Mutating a Minibinder Against a PpiC Domain-Containing Protein

The target is a PpiC domain-containing protein from Nitratifractor sp., or possibly one domain of it: MFKAPEQVHARHILVKSEKEAKEIIDALKALKGDKLKAKFVELAKAKSTGPSGPKGGDLGYFGKGQMVKEFQDAAFALKNGELTTAPVKTQFGYHIIFVEDKKPAGVAPFEQVKKSIMAKMRQEQFKKVVDDAINKEKASVKVSNSLESSDSNTTK

The starting binder is a 67-residue, three-helix design: SESERKKIVLRILAKVMKKAREKGLSSESSRKFRDFYVKLRNRKEMDEEDLRAFLFLMADFKGALED

Modelled complex:
Amino acid sequence: MFKAPEQVHARHILVKSEKEAKEIIDALKALKGDKLKAKFVELAKAKSTGPSGPKGGDLGYFGKGQMVKEFQDAAFALKNGELTTAPVKTQFGYHIIFVEDKKPAGVAPFEQVKKSIMAKMRQEQFKKVVDDAINKEKASVKVSNSLESSDSNTTK
Amino acid sequence: SESERKKIVLRILAKVMKKAREKGLSSESSRKFRDFYVKLRNRKEMDEEDLRAFLFLMADFKGALED
């Protein structure tokens, strides 16, 4: 009856100020097609504060429920090859968003992200650490000790 | 449960922060994970916006892992 939610392939540039975001939009707004994408990638590498910046801000495909609301709403309102015309504010800063593609279909967003992350960290045996933590009320695994250290660190 | 989800997310964040340090990711990028970790630890339970913020950070981090 239902169908899988729509997915979007997007890139973003994350900056700390609205002024920087507006300047980036101004530099991009007259461009179209391959020139727009190329300049977007260049500016993401040069200016983005997000971890994806060196890869041109590429976030891959995502569905609804996978991103903060403000980002999601802006990304899904765009058509293929479109760019946000105003900075998008989130708890992380100001975003400029570029949509490369939209597709119907996908699995549950949380499941996809969890599976992908766990596959990347397989050699670190992350699954074992998570399973052990779930099965015990007291976190006796090394990850729990790491969390306690982080707790100390945040109070200093 | 929501309590168990928070615990799983916190453990994933701790591992990601360790991996980010080992990979030499910028301190600015790593700080985003730490700030979110602290925020989440101080909450009783994760709400939907917390889950979305976590998923966003993981998507952004996944891009950084690709060489």

The site spans strand and loop residues, including the target's His12, Thr49 to Ser52, Gly65 to Val68 and Phe92, and a helical stretch from Arg122 to Lys138. All structures and outcomes here are model predictions, untested by experiment. Mutations are in the binder, and each variant is built on and compared with the baseline, the best design so far.

1. E28G+R52K underperforms in silico and is dropped. Neither the starting design nor this variant, altered in helices 2 and 3, docks reliably, so contacts cannot explain the difference.

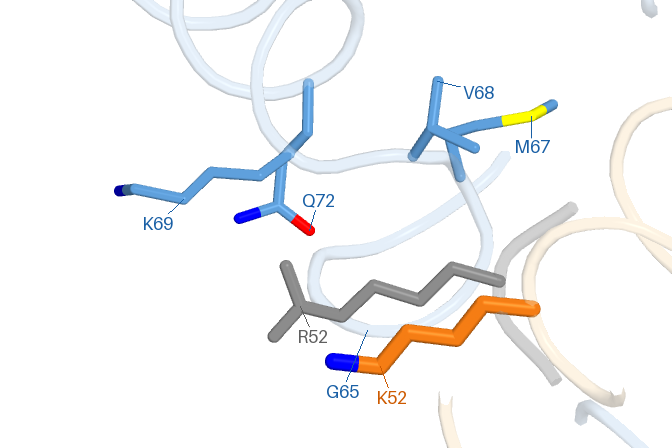
R52K near target Val68 and Gln72, with the old side chain gray, the new one orange and target residues blue. Here and below, any dashes link polar atoms that lie close in one sampled model; a bond that most other predictions lack is treated as absent in the text.

2. I8Y+F56M gives a predicted gain and becomes the baseline. A defined binding mode emerges: Tyr8, in helix 1, lies against target Val130 and Ile134, while Met56, in helix 3, nestles among target Met67, Val68, Phe71 and Phe92. Flexible methionine may fit this hydrophobic pocket better than a rigid ring, though either mutation could be responsible.

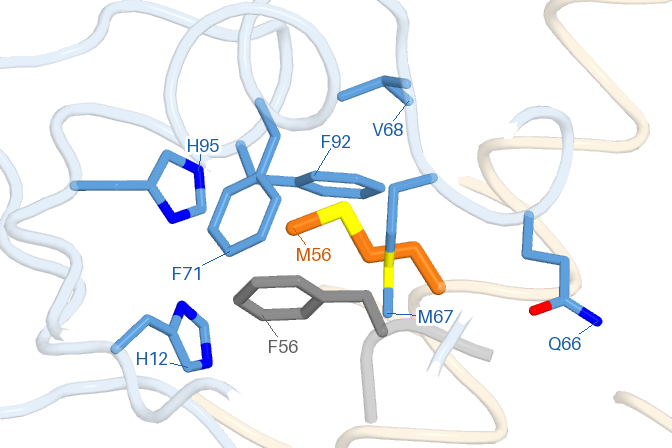
F56M among target Met67, Val68, Phe71 and Phe92.

3. K19P+L57M is disfavored by the calculation and discarded. Docking becomes uncertain. Lys19 had no lasting target contact, but proline could disrupt helix 1; Met57 also replaces a leucine that rested on target Phe92.

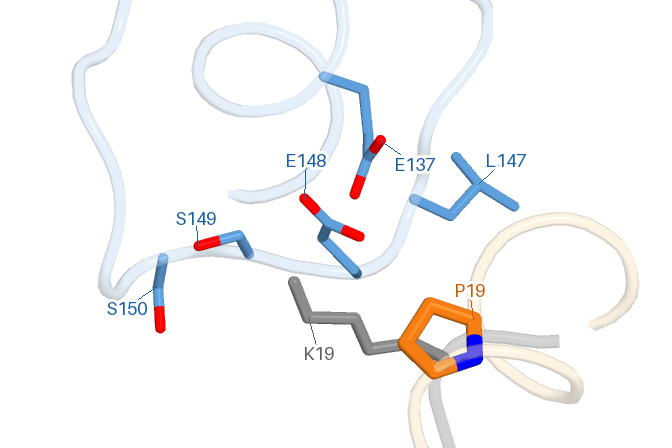
K19P, overlaid on the earlier pose, with target Glu137 and Leu147 to Ser150.

4. K19R+E22Q+E49F brings a large predicted loss, with no dependable placement, and is set aside. Of the original residues, only Glu49 engaged the target, touching Val68 and hydrogen-bonding to the Lys69 backbone. Phenylalanine cannot make that bond, which may outweigh removing a negative charge near target Glu70.

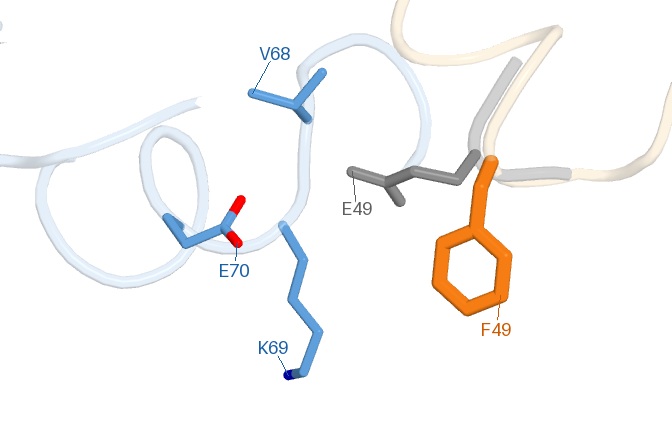
E49F, overlaid on the earlier pose, beside target Val68, Lys69 and Glu70.

5. A14R+K62R outperforms the baseline in silico and replaces it. Neither position, in helices 1 and 3 respectively, contacts the target consistently before or after, leaving the gain unexplained.

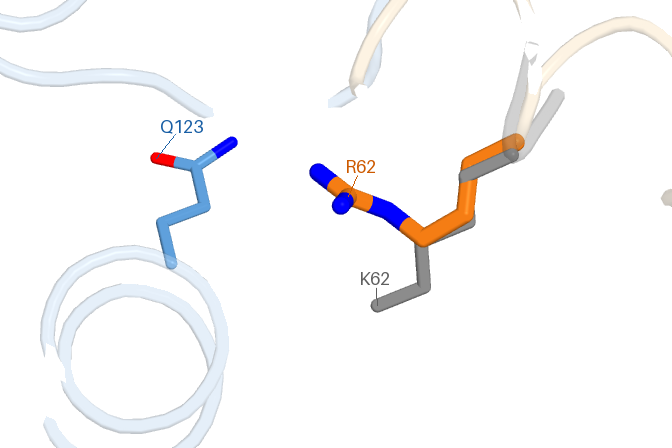
K62R near target Gln123, with the old binder overlaid on the new pose.

6. For K32L, the predicted effect is positive, and the mutation is kept. In helix 2, Lys32 touched target Leu14 and hydrogen-bonded to target Thr49; leucine instead lies against target Leu14 and Phe92. The binder shifts, and its Glu28 loses a salt bridge to target Lys16. Matching a nonpolar patch apparently outweighs these polar interactions.

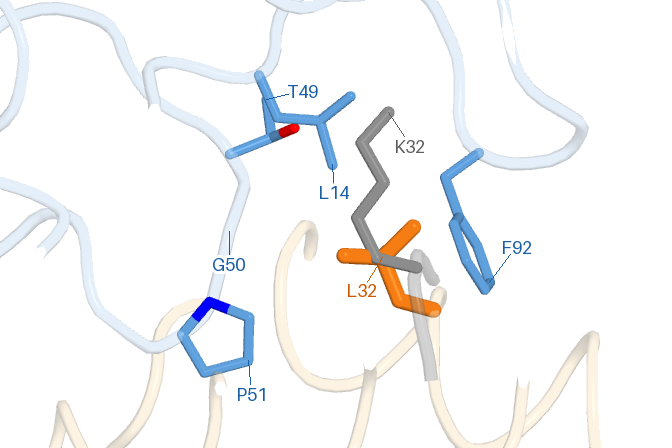
K32L beside target Leu14, Thr49 and Phe92.

7. L55W+D60K is strongly disfavored by the calculation and rejected, and the binding mode is no longer defined. Asp60 hydrogen-bonded to target His12 and Ser52, an arrangement that long, positive lysine is unlikely to reproduce. Tryptophan also adds bulk where Leu55 met target Gln66.

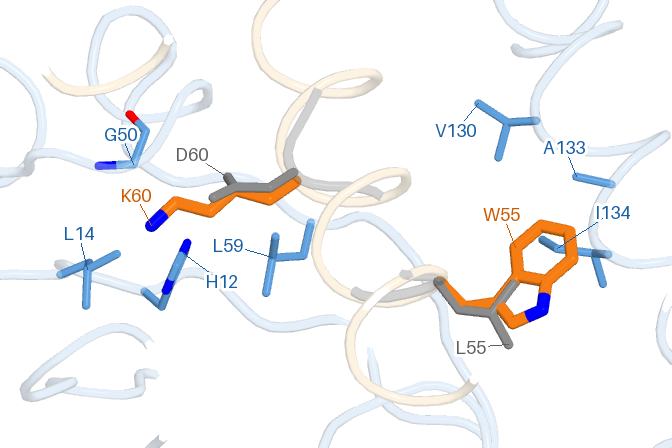
L55W+D60K, overlaid on the earlier pose, with target residues including His12, Leu59 and Val130.

8. S27E+A64V is essentially neutral in silico, so the baseline stands. Position 27 stays clear of the target, and valine touches target Pro51 as alanine did. A shift adds a backbone hydrogen bond between binder Asp60 and target Ser52, without evident benefit.

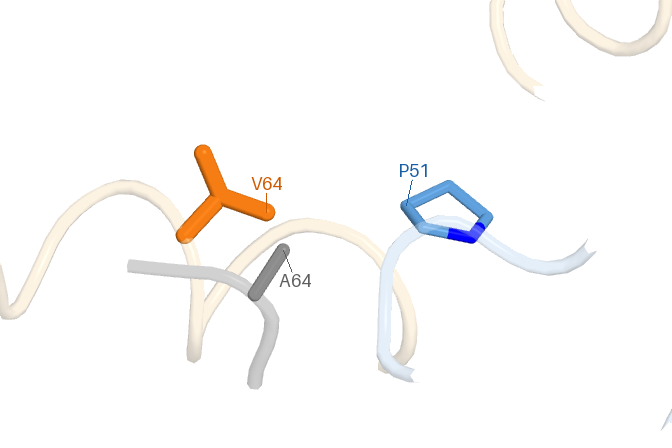
A64V beside target Pro51, with the old binder overlaid on the new pose.

9. R11S leaves the prediction about level and is not adopted. Neither side chain holds a target contact. As the binder shifts, its Glu28 regains target Lys16 and its Arg62 bonds to the target Leu59 backbone, but its Ser29 loses a bond to target Gly50; these changes may cancel.

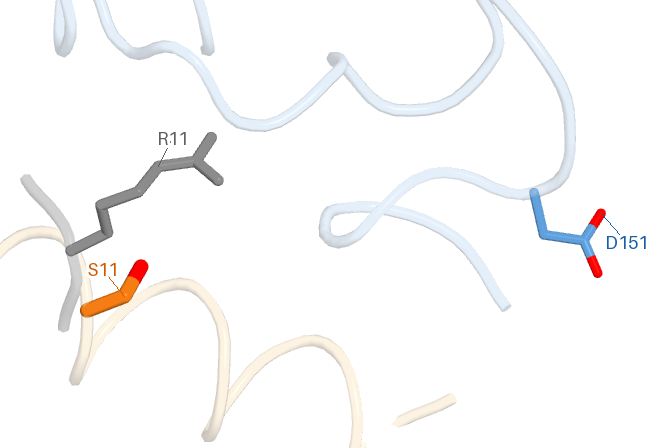
R11S with target Asp151.

10. K19R+L32E underperforms badly in silico and is dropped. Position 19 remains out of contact. Glu32 still meets target Leu14 but loses Phe92, suggesting that a carboxylate suits this patch poorly. The binder moves, breaking hydrogen bonds from its Ser29 and Arg52 to target Gly50 and Gln72, respectively.

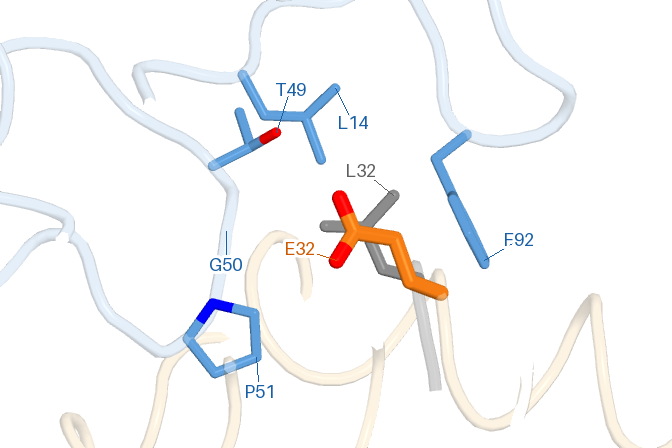
L32E beside target Leu14 and Phe92.

11. With R5Q+M56I, the predicted effect is strongly negative, and the baseline is retained. The variant finds no reliable position. Arg5 had no stable contact, so suspicion falls on Ile56, whose branching near the backbone may fit poorly in the pocket methionine occupied.

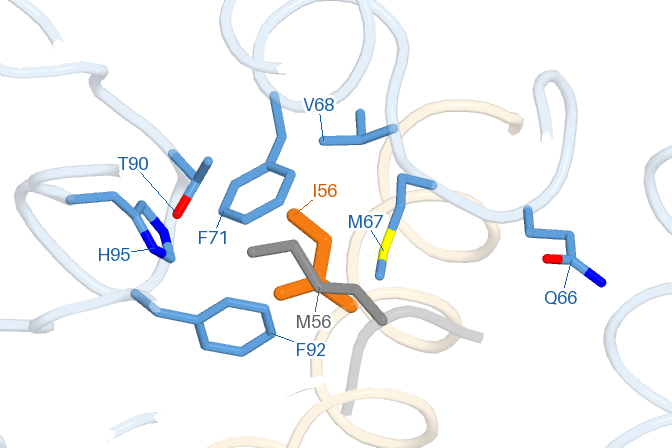
M56I with target Met67, Val68, Phe71 and Phe92.

12. K23R+L57P+D60I produces a large predicted loss and is discarded, its docking unresolved. Lys23 was not engaged, but proline may distort helix 3 where Leu57 met target Phe92, and isoleucine cannot supply Asp60's side-chain hydrogen bonds. Either could suffice.

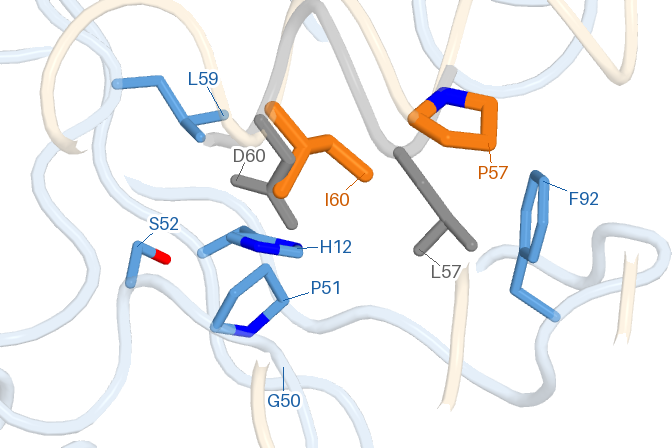
D60I and L57P with target His12, Ser52 and Phe92.

13. I12A+F61I+E66L is favored by the calculation and carried forward. Ala12 now grazes target Val130, and Ile61 sits against target Pro51, which phenylalanine only brushed. Leu66 has no lasting contact, giving up Glu66's backbone hydrogen bond to target Lys55. The binder resettles: its Ser29 and Ala64 lose contacts, while its Asp60 gains packing against target His12 and a backbone bond to target Ser52. Smaller side chains may permit closer seating, but no mutation is isolated.

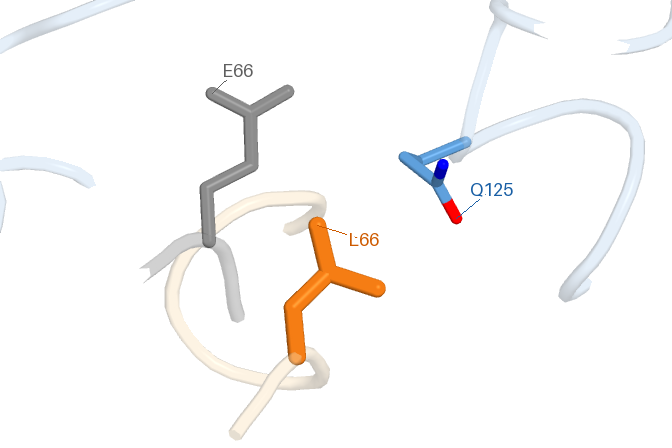
E66L near target Gln125, with the old binder overlaid on the new pose.

14. A53Y+L55P+D60P is heavily disfavored by the calculation, loses its defined placement and is rejected. Prolines probably break helix 3, besides replacing Leu55 and the hydrogen-bonding Asp60. Tyrosine may also crowd target Phe92, which small Ala53 touched.

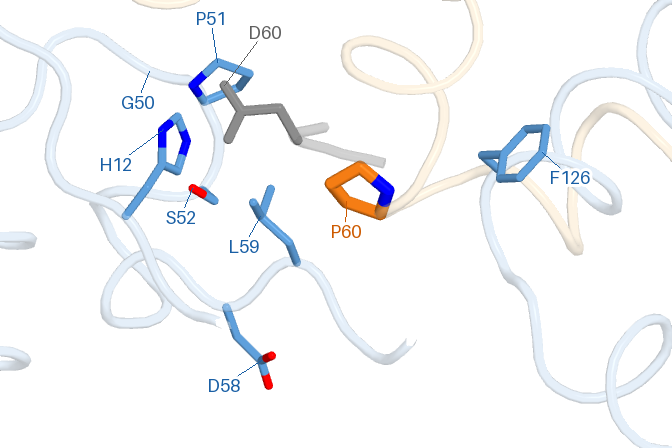
D60P, overlaid on the earlier pose, near target His12, Pro51 and Ser52.

15. V9A+A64V makes no appreciable predicted difference and is not kept. Position 9 stays out of contact, and either residue at 64 merely skims target Pro51. A new salt bridge between binder Asp67 and target Lys55 brings no net gain.

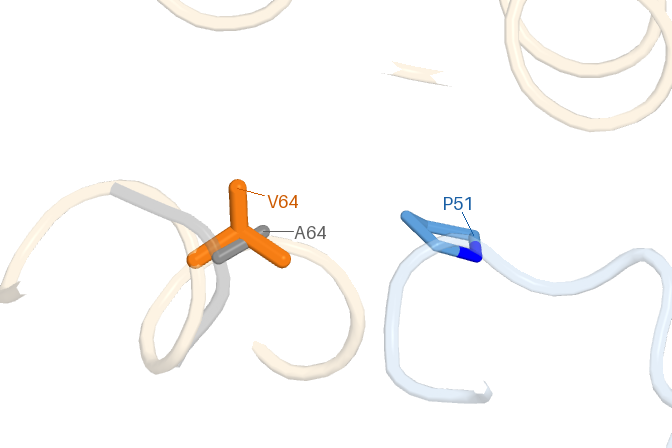
A64V near target Pro51, with the old binder overlaid on the new pose.

16. Y8L+L25Y+L55F shows a predicted loss and is set aside. Leu8 loses tyrosine's contact with target Ile134, and the loop residue Tyr25 loses leucine's with target Pro51. Phe55 keeps target Gln66 and adds Phe126 in a shifted pose, which apparently does not compensate.

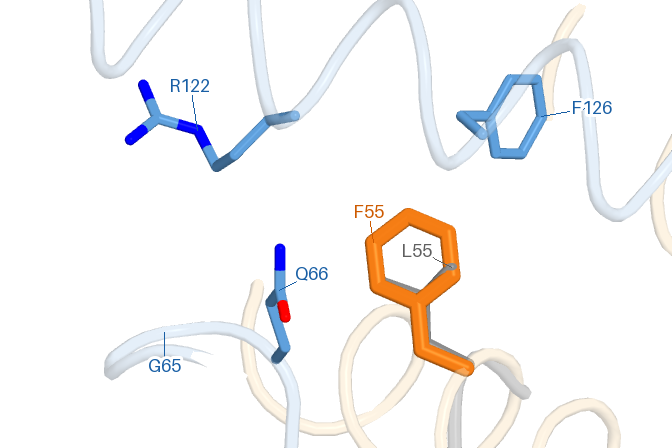
L55F near target Gln66 and Phe126.

17. K15R+M56I falls far below the baseline in silico and is dropped. Lys15 had no persistent contact, whereas Met56 filled the hydrophobic pocket. Docking again becomes unreliable with isoleucine there, now with a different accompanying mutation, strengthening the inference that side-chain shape matters.

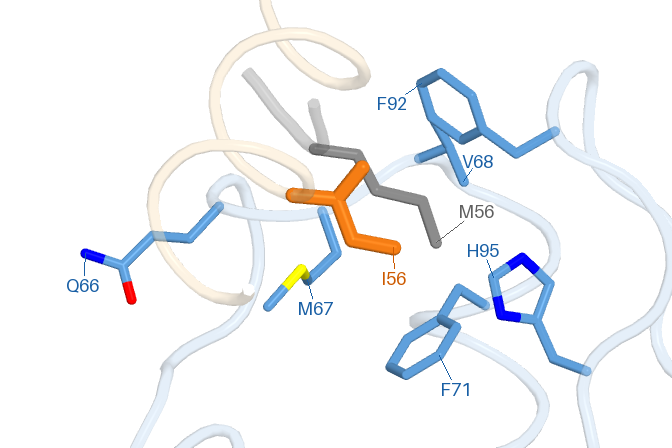
M56I with target Met67, Val68, Phe71 and Phe92.

18. K15Y+G63D yields a predicted gain and is adopted. Unlike lysine, Tyr15 covers target Val129, Val130 and Ala133, a nonpolar surface suited to a ring. Gly63 scarcely reached target Lys55; Asp63 lies against it and forms a salt bridge with target Arg122, despite the like charge of nearby target Asp58. Binder Tyr8 also gains a hydrogen bond to target Asp131, while binder Leu25 and Asp60 lose some packing. Both mutations plausibly contribute.

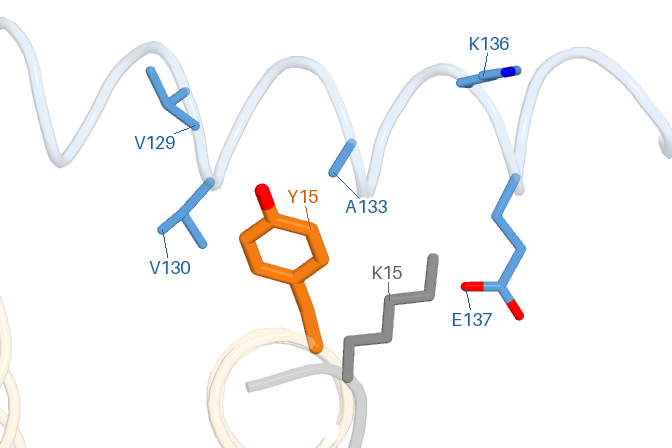
K15Y beside target Val129, Val130 and Ala133.

This last variant is the best overall, far outperforming the start in silico with a confidently predicted interface. It carries I8Y+I12A+A14R+K15Y+K32L+F56M+F61I+K62R+G63D+E66L: SESERKKYVLRALRYVMKKAREKGLSSESSRLFRDFYVKLRNRKEMDEEDLRAFLMLMADIRDALLD

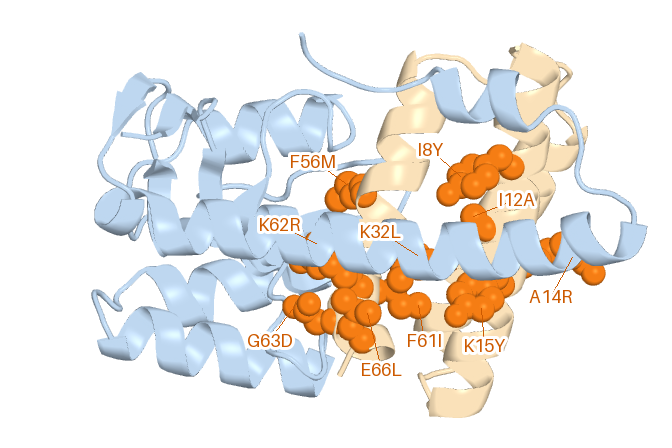
The final complex, with the target pale blue, the binder pale orange and side chains that differ from the start as orange spheres.

The predictions favor a binder that covers several nonpolar patches. They favor flexible methionine at 56 for the target's Met67, Val68, Phe71 and Phe92 pocket, leucine at 32 for target Leu14 and Phe92, and tyrosines at 8 and 15 along the target helix from Val129 to Ile134. In the final model, hydrophobic binder residues 58, 61, 65 and 66 also gather around target Phe126.

Among polar residues, the calculations favor keeping binder Asp60 for hydrogen bonds to target His12 and Ser52, Glu49 for the target Lys69 backbone, and acidic residues at 63 and 67 near target Lys55 and Arg122. They disfavor proline within helices, isoleucine at 56, charge at 32 and replacement of Asp60, while valine at 64 offers no evident advantage. Apart from leucine at 32, these preferences are inferred from combined mutations and modelled contacts.